The target is a bacterial DUF4440 domain-containing protein, or possibly one domain of it. Its binding site consists largely of loops that mix prolines and other nonpolar residues with charged side chains.

Target sequence: MEVSKSSSKGQENEVRELYQKVIDGWNKRSADAMAEPFAEDGELIGFDGSQVIGKEEIISHLQPIFADHPTAPFVTKVKNVHLLSPEVAVLRAIAGMVPPGKSDIDPKVNTHHTLIAVKRDGKWQAVLFQNTPAQFHGRPELVQQMTEELRELL

Starting design, a 93-residue helical minibinder: GLSAALRAALGDPAARRAWDRFKRYPRERELLERFFSAIEVRSEEDLEALEGFLRNLGAGDYEKALAVIYANPNLRKVMEEFEDEFFITILNP

In silico complex, binder last:
């Protein structure tokens, strides 16, 4: 029976929606909204390498950031979603930012996003979100490629 | 010690409140100190732009904070050197 194929695409879409909730939370600068998709033991690794473990700890980390900073929104593109099992998924995305008052992606803050999600009691939850700087040391053609891909989303 | 430019700008109460908040973050403090240390205030217009920069940054208006500096001929060249760091540090902390 081909039900598993449509089930797999449905699960992949749920993981995409989970990721979008994290991104929407950042973009509207809401610590509660950004943390909501995380499991209680979920983990965030930020652009600066900071590691925050626990949903409540993520909220406490983000609250002063959003209160004190005019953070820029992400422009994102999901590259793939891999179901490692019926209850474990890995999502990969690329992300960048357009500085306020500018019209283009600034490649200095281009990143890879990794989201690891688990399904618990029928509900997908983020157990890791990692925002990895995509510096491509010594390979400017890779910087250009990622930047052009993100520009298409503007 | 604070640079002469920063000390002068902190005479404005709103600029002082913004500085007091941002200096609690070590990387932001270091960035602002370096930016202001690169500046020689030559006019009242320079001082007003620096006060406006801190006020708007503290109010969350990054675009206007940059605009008041870029409108100032003496200061804009310095900001061209620092803008990327401000973007990374303030907008993606």

All structures, and all verdicts on whether binding rises, falls or holds, are computed rather than measured. Mutations are always in the binder, and the residues they contact are the target's.

Step 1 combines p.Gly60Lys and p.Leu91Phe. Loop residue Gly60 only grazes target Pro70, while Leu91, in helix 6, rests against Pro70, Thr71 and Pro100 and shares a backbone hydrogen bond with Ala72. In predicted binding, the pair makes the binder far inferior to the starting design. No reliable bound arrangement emerges, so neither mutation can be singled out.

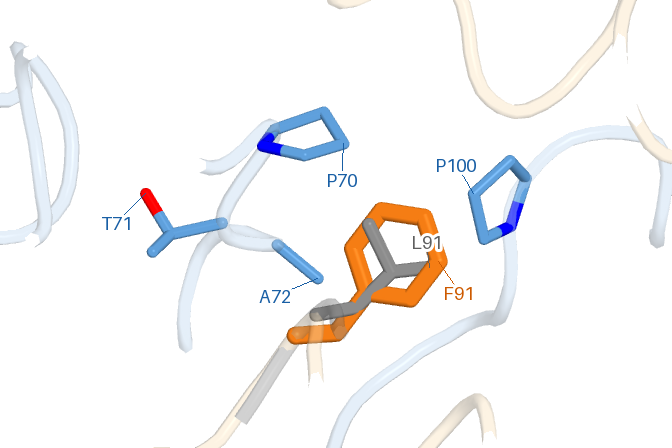
The p.Leu91Phe mutation, with the old side chain gray, the new one orange, and target Pro70, Thr71, Ala72 and Pro100 blue. Throughout, dashed lines are the polar contacts of just the one model drawn; only those that persist from model to model count as bonds in the text.

Step 2, p.Ile90Leu, changes a helix 6 residue lying against target Pro70. Given this mutation, the model expects improved binding, and it enters the working design. Leu90 keeps that contact, though binder Pro93 leaves target Ile65. Leucine, lacking isoleucine's branch near the backbone, may suit the helix better.

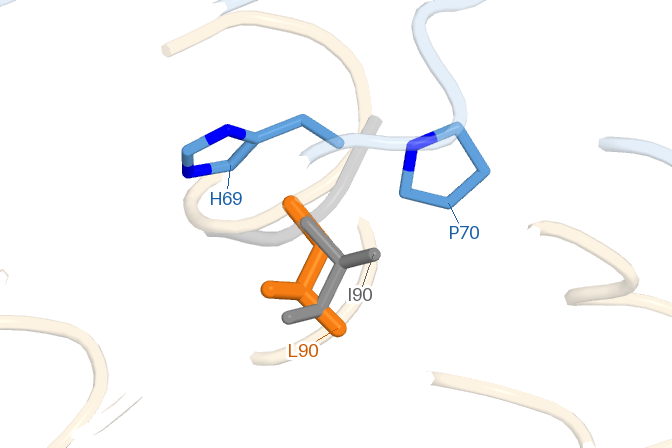
The p.Ile90Leu mutation beside target His69 and Pro70.

Step 3 pairs p.Ile88Leu with p.Leu90Lys in helix 6, where the old residues touch target Val109 and Pro70, respectively. With both present, the binder's hold is predicted to loosen sharply. The complex cannot be modelled with confidence, though a charge beside nonpolar Pro70 is one possible cause.

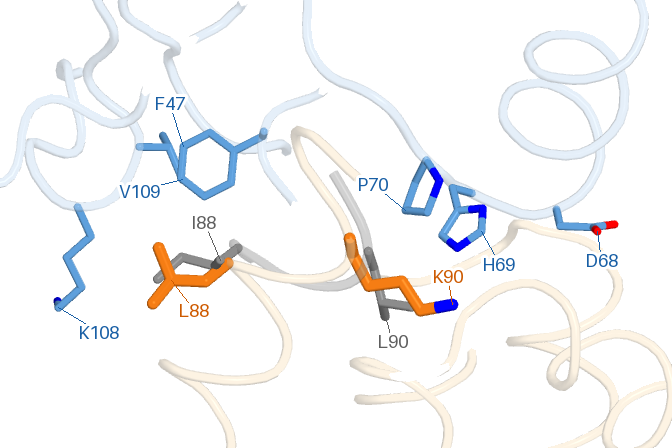
Mutations p.Ile88Leu and p.Leu90Lys near target Pro70, Lys108 and Val109.

Step 4, p.Leu91Tyr, replaces the leucine set among target Pro70, Thr71 and Pro100. In the prediction, it seems to hurt binding badly. The binder finds no dependable placement, perhaps because the ring is too bulky.

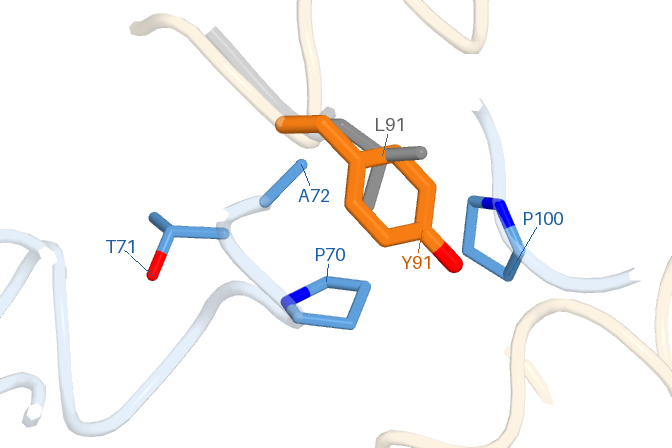
The p.Leu91Tyr mutation among target Pro70, Thr71, Ala72 and Pro100.

Step 5, p.Gly60Leu, adds a side chain where the binder's loop scarcely reaches target Pro70. This binder is expected to bind more avidly than the working design, and replaces it. Leu60 covers Asp68, His69 and Pro70, probably burying surface that glycine leaves open, although binder Leu91 loses target Thr71.

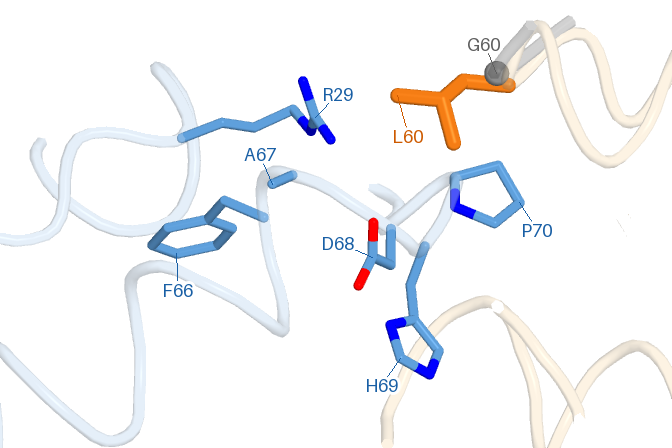
The p.Gly60Leu mutation beside target Asp68, His69 and Pro70.

Step 6 applies p.Leu91Tyr to this new background, where Leu91 touches target Pro70, Ala72 and Pro100. For modelled binding, the result is far inferior to the working design. Tyr91 keeps those contacts and the backbone bond and adds Thr71, so the contacts do not explain the drop.

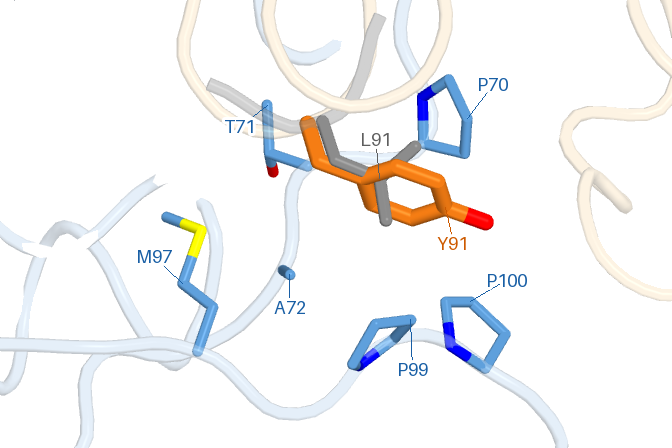
The p.Leu91Tyr mutation with target Pro70, Thr71, Ala72 and Pro100.

Step 7 joins p.Leu91Tyr, at the same proline-lined spot, with p.Ala38Ser, at a helix 3 position with no lasting target contact. Given both, the model expects greatly diminished binding. Ser38 stays off the interface, Tyr91 retains leucine's partners, and binder Tyr62 loses target Pro70. Tyr91 is the likely cause, since it fares similarly alone.

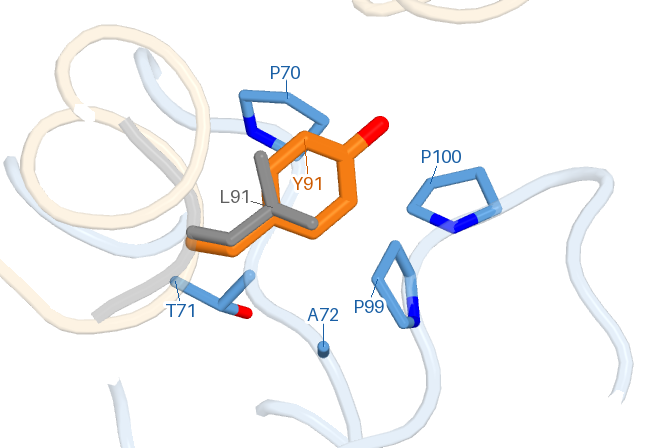
The p.Leu91Tyr mutation near target Pro70, Ala72, Pro99 and Pro100.

Step 8, p.Tyr25Ile, replaces a loop tyrosine that lies against target Asp68 and His69 and hydrogen-bonds to Asp68. With isoleucine present, the predicted hold loosens. Ile25 merely brushes His69, and binder Leu90 slips off target Pro70. Tyrosine's reach and hydroxyl probably both matter.

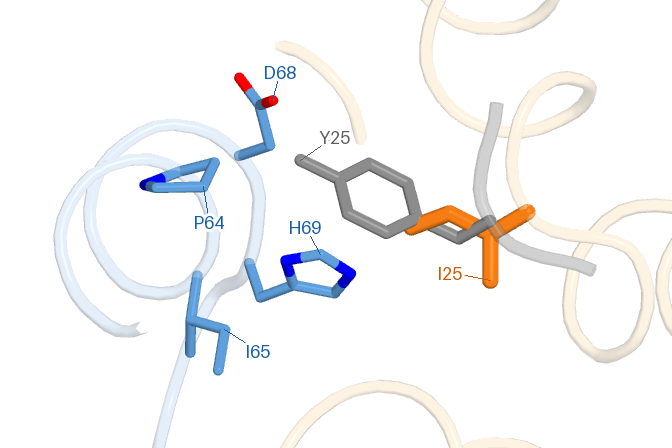
The p.Tyr25Ile mutation beside target Asp68 and His69.

Step 9 combines p.Tyr25Asp, p.Phe87Ile and p.Asn92Thr. Tyr25 engages target Asp68 and His69; Phe87, in helix 6, covers Met97, Pro99, Asp106 and Val109; and Asn92, in the tail, touches Phe47 and Met97 and hydrogen-bonds to Asn131. By computation, the set seems to hurt binding. Asp25 hydrogen-bonds to His69, Ile87 keeps only Val109, and Thr92 trades Asn131 for Val109. Lost packing or repulsion between binder Asp25 and target Asp68 may contribute.

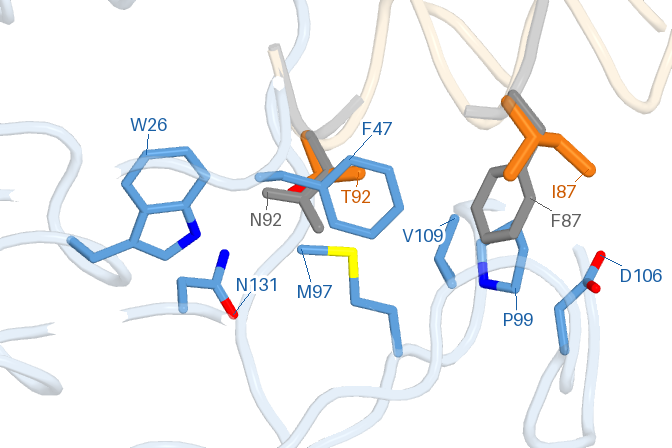
Mutations p.Asn92Thr and p.Phe87Ile near target Phe47, Met97 and Val109.

Step 10 brings p.Tyr25Arg, p.Phe87Trp and p.Leu91Phe to the positions facing target Asp68, Met97 and Ala72, respectively. This binder is expected to bind far less avidly than the working design. Arg25 forms a salt bridge with Asp68 and Trp87 hydrogen-bonds to Asp106, but Phe91 loses the Ala72 backbone bond and binder Arg24 loses its Asp68 bridge. The larger rings may unseat helix 6.

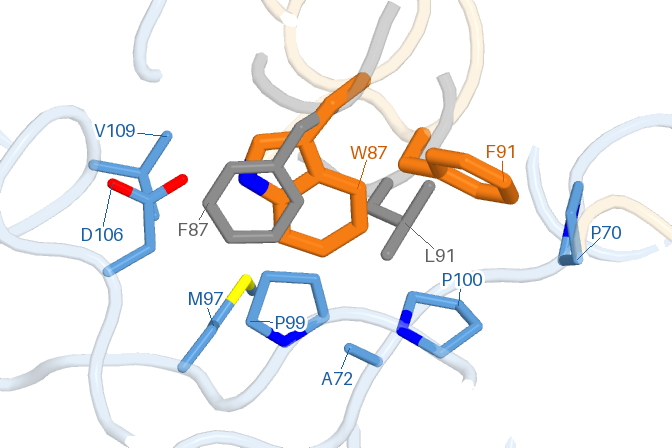
Mutations p.Phe87Trp and p.Leu91Phe near target Ala72, Pro100 and Asp106.

Step 11 introduces p.Arg24Met, p.Ile88Asn and p.Leu91Tyr. Arg24, in helix 2, pairs with target Asp68, Ile88 meets Lys108 and Val109, and Leu91 sits between Pro70 and Pro100. In predicted binding, the trio leaves the binder far inferior. No trustworthy complex results, and the lost charge and nonpolar surface may compound the cost of Tyr91.

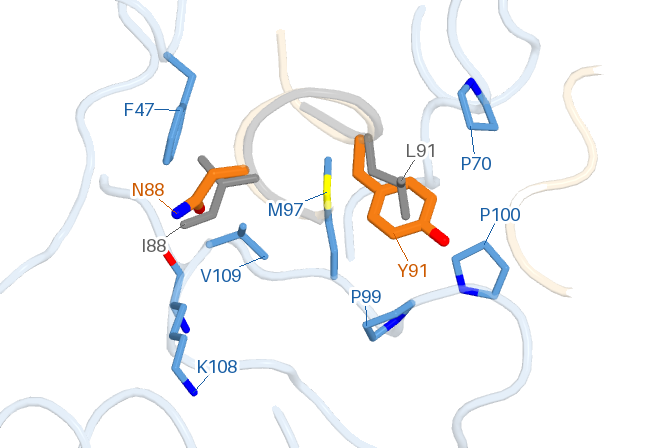
Mutations p.Leu91Tyr and p.Ile88Asn near target Pro70, Pro100, Lys108 and Val109.

Step 12, p.Arg27Met, alters a helix 3 residue in marginal contact with target Asp48. The model expects essentially unaltered binding, and the working design keeps arginine. Met27 makes no persistent contact, suggesting that this position contributes little here.

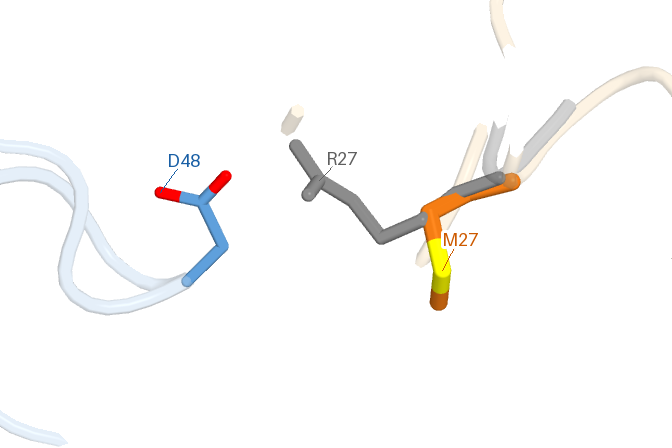
The p.Arg27Met mutation with target Asp48.

Step 13 makes p.Leu91Phe alone, replacing the leucine against target Pro70, Ala72 and Pro100. With phenylalanine there, the modelled hold loosens greatly. Those contacts and the backbone bond survive, leaving the loss unexplained, though a rigid ring may fit less comfortably.

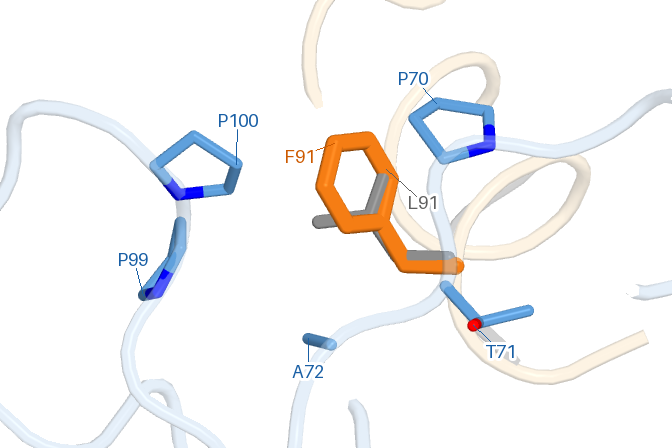
The p.Leu91Phe mutation among target Pro70, Ala72 and Pro100.

Step 14, p.Asn92Ala, trims the tail residue that touches target Phe47 and Met97 and hydrogen-bonds to Asn131. It seems neutral for predicted binding and is not carried forward. Ala92 touches Met97 and Val109, so the hydrogen bond appears dispensable.

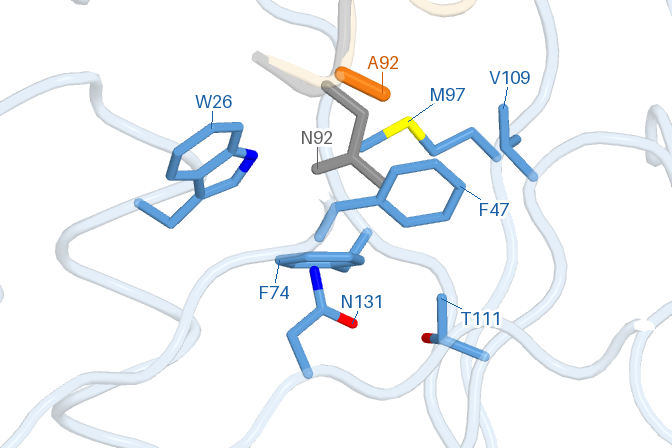
The p.Asn92Ala mutation near target Phe47, Met97, Val109 and Asn131.

Step 15 pairs p.Leu60Phe with p.Tyr62Asn. Leu60 spans target Asp68 to Pro70, and Tyr62, in helix 5, contacts Pro70 and Pro100. By the model, this binder should bind much less avidly. Its placement is uncertain; crowding at position 60 or lost ring packing at 62 could be responsible.

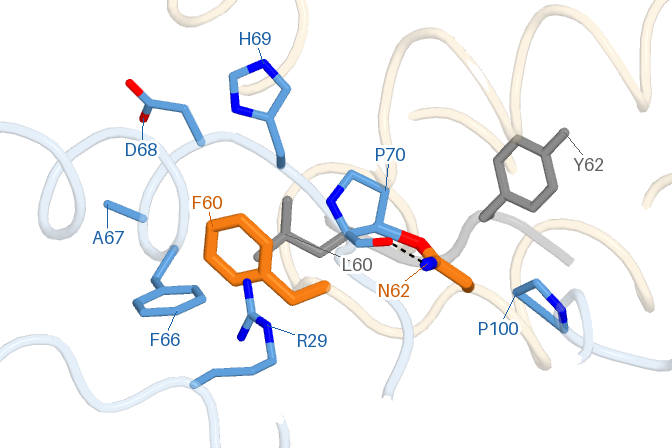
Mutations p.Leu60Phe and p.Tyr62Asn near target Asp68, His69, Pro70 and Pro100.

Step 16, p.Arg21His, replaces a helix 2 arginine salt-bridged to target Asp68. For computed binding, it makes the binder far inferior to the working design. His21 touches and hydrogen-bonds to Asp68, but a shorter, mostly neutral side chain probably cannot replace the charge pair.

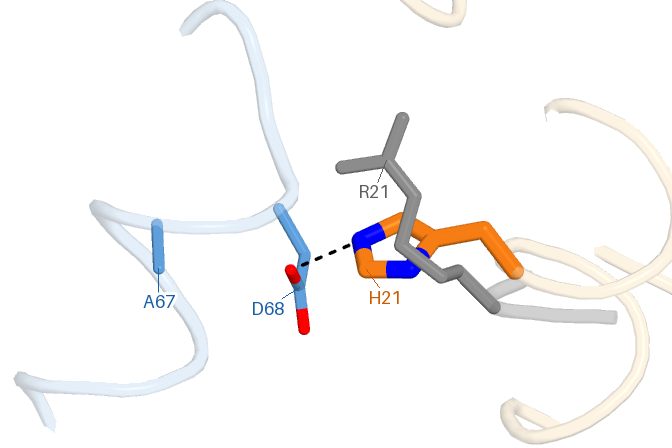
The p.Arg21His mutation beside target Ala67 and Asp68.

Step 17 combines p.Phe87Ile, p.Asn92Thr and p.Pro93Phe. Phe87 and Asn92 share the patch around target Met97, while terminal Pro93 rests on His69 and Thr71. Given these mutations, the model expects improved binding, and all three are kept. Ile87 touches Pro99 and Val109, and Thr92 preserves asparagine's contacts. Phe93 reaches a different, largely hydrophobic patch of Trp26, Met34, Leu44, Phe74, Phe129 and Asn131, and forms a backbone hydrogen bond with Phe47. Burying that ring plausibly helps, but no variant isolates it.

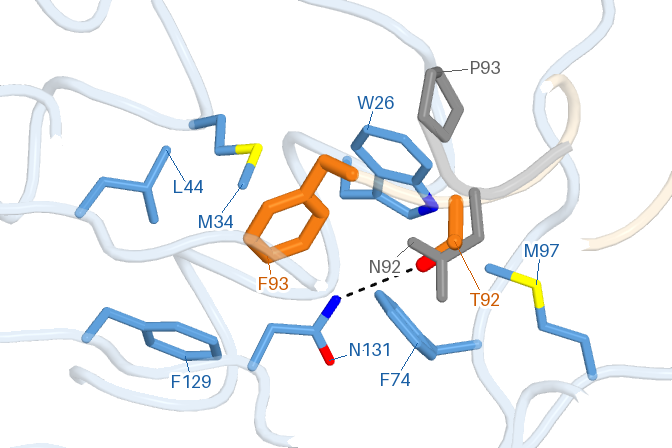
Mutations p.Pro93Phe and p.Asn92Thr among target Trp26, Leu44, Phe74 and Met97.

Step 18 pairs p.Phe22Tyr with p.Glu28Asp. Phe22, in helix 2, skims target Asp68, and Glu28, in helix 3, leans on and hydrogen-bonds to His69. With both mutations present, the predicted hold tightens, and they join the working design. Tyr22 hydrogen-bonds to the Asp68 backbone, while the shorter Asp28 keeps the His69 bond. The added hydroxyl may help anchor this loop, though the two effects cannot be separated.

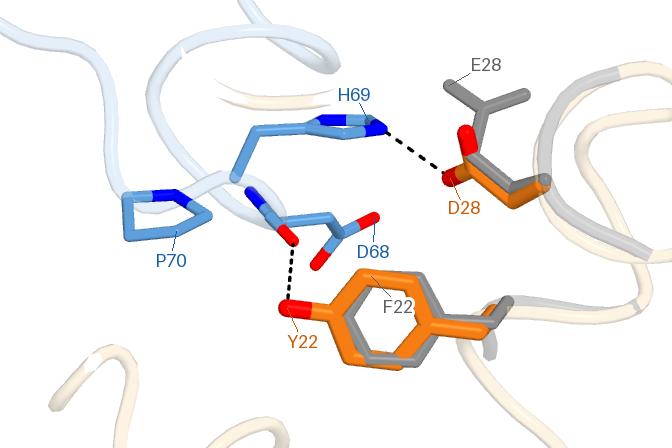
Mutations p.Phe22Tyr and p.Glu28Asp beside target Asp68, His69 and Pro70.

The best design carries p.Phe22Tyr, p.Glu28Asp, p.Gly60Leu, p.Phe87Ile, p.Ile90Leu, p.Asn92Thr and p.Pro93Phe. It is predicted to bind far better than the start, with a confidently modelled interface.

Final sequence: GLSAALRAALGDPAARRAWDRYKRYPRDRELLERFFSAIEVRSEEDLEALEGFLRNLGALDYEKALAVIYANPNLRKVMEEFEDEFIITLLTF

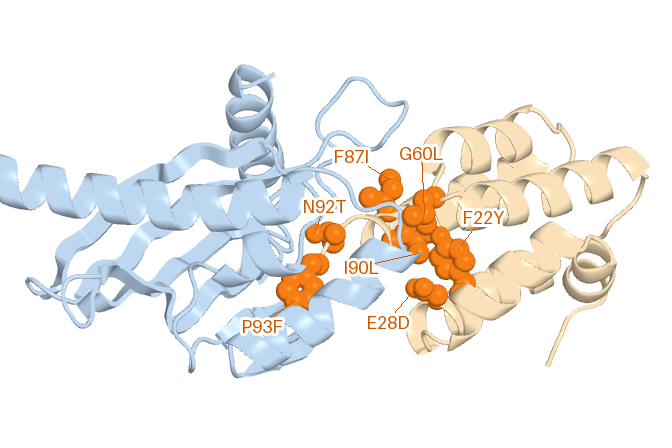
The final complex, with the target pale blue, the binder pale orange, and side chains that differ from the start as orange spheres.

The predictions favor a binder that surrounds target Asp68 and His69 with polar partners: arginines at 21 and 24, hydrogen-bonding tyrosines at 22 and 25, and an acid at 28. Around target Pro70 and Pro100, they favor leucines at binder positions 60, 90 and 91, alongside Tyr62. Nonpolar residues at 87 and 88 cover the area around target Val109, and the best design places a terminal phenylalanine against target Trp26 and Leu44. Binder positions 27 and 92 appear tolerant, although Arg27 salt-bridges target Asp48 in the final model.

Above all, the predictions argue against phenylalanine or tyrosine at binder position 91, even when the contacts look intact. They also disfavor histidine at 21 and isoleucine at 25. Lysine at 60 or 90, phenylalanine at 60, and asparagine at 62 or 88 deserve caution, but appear only in combinations, so their individual costs are unknown.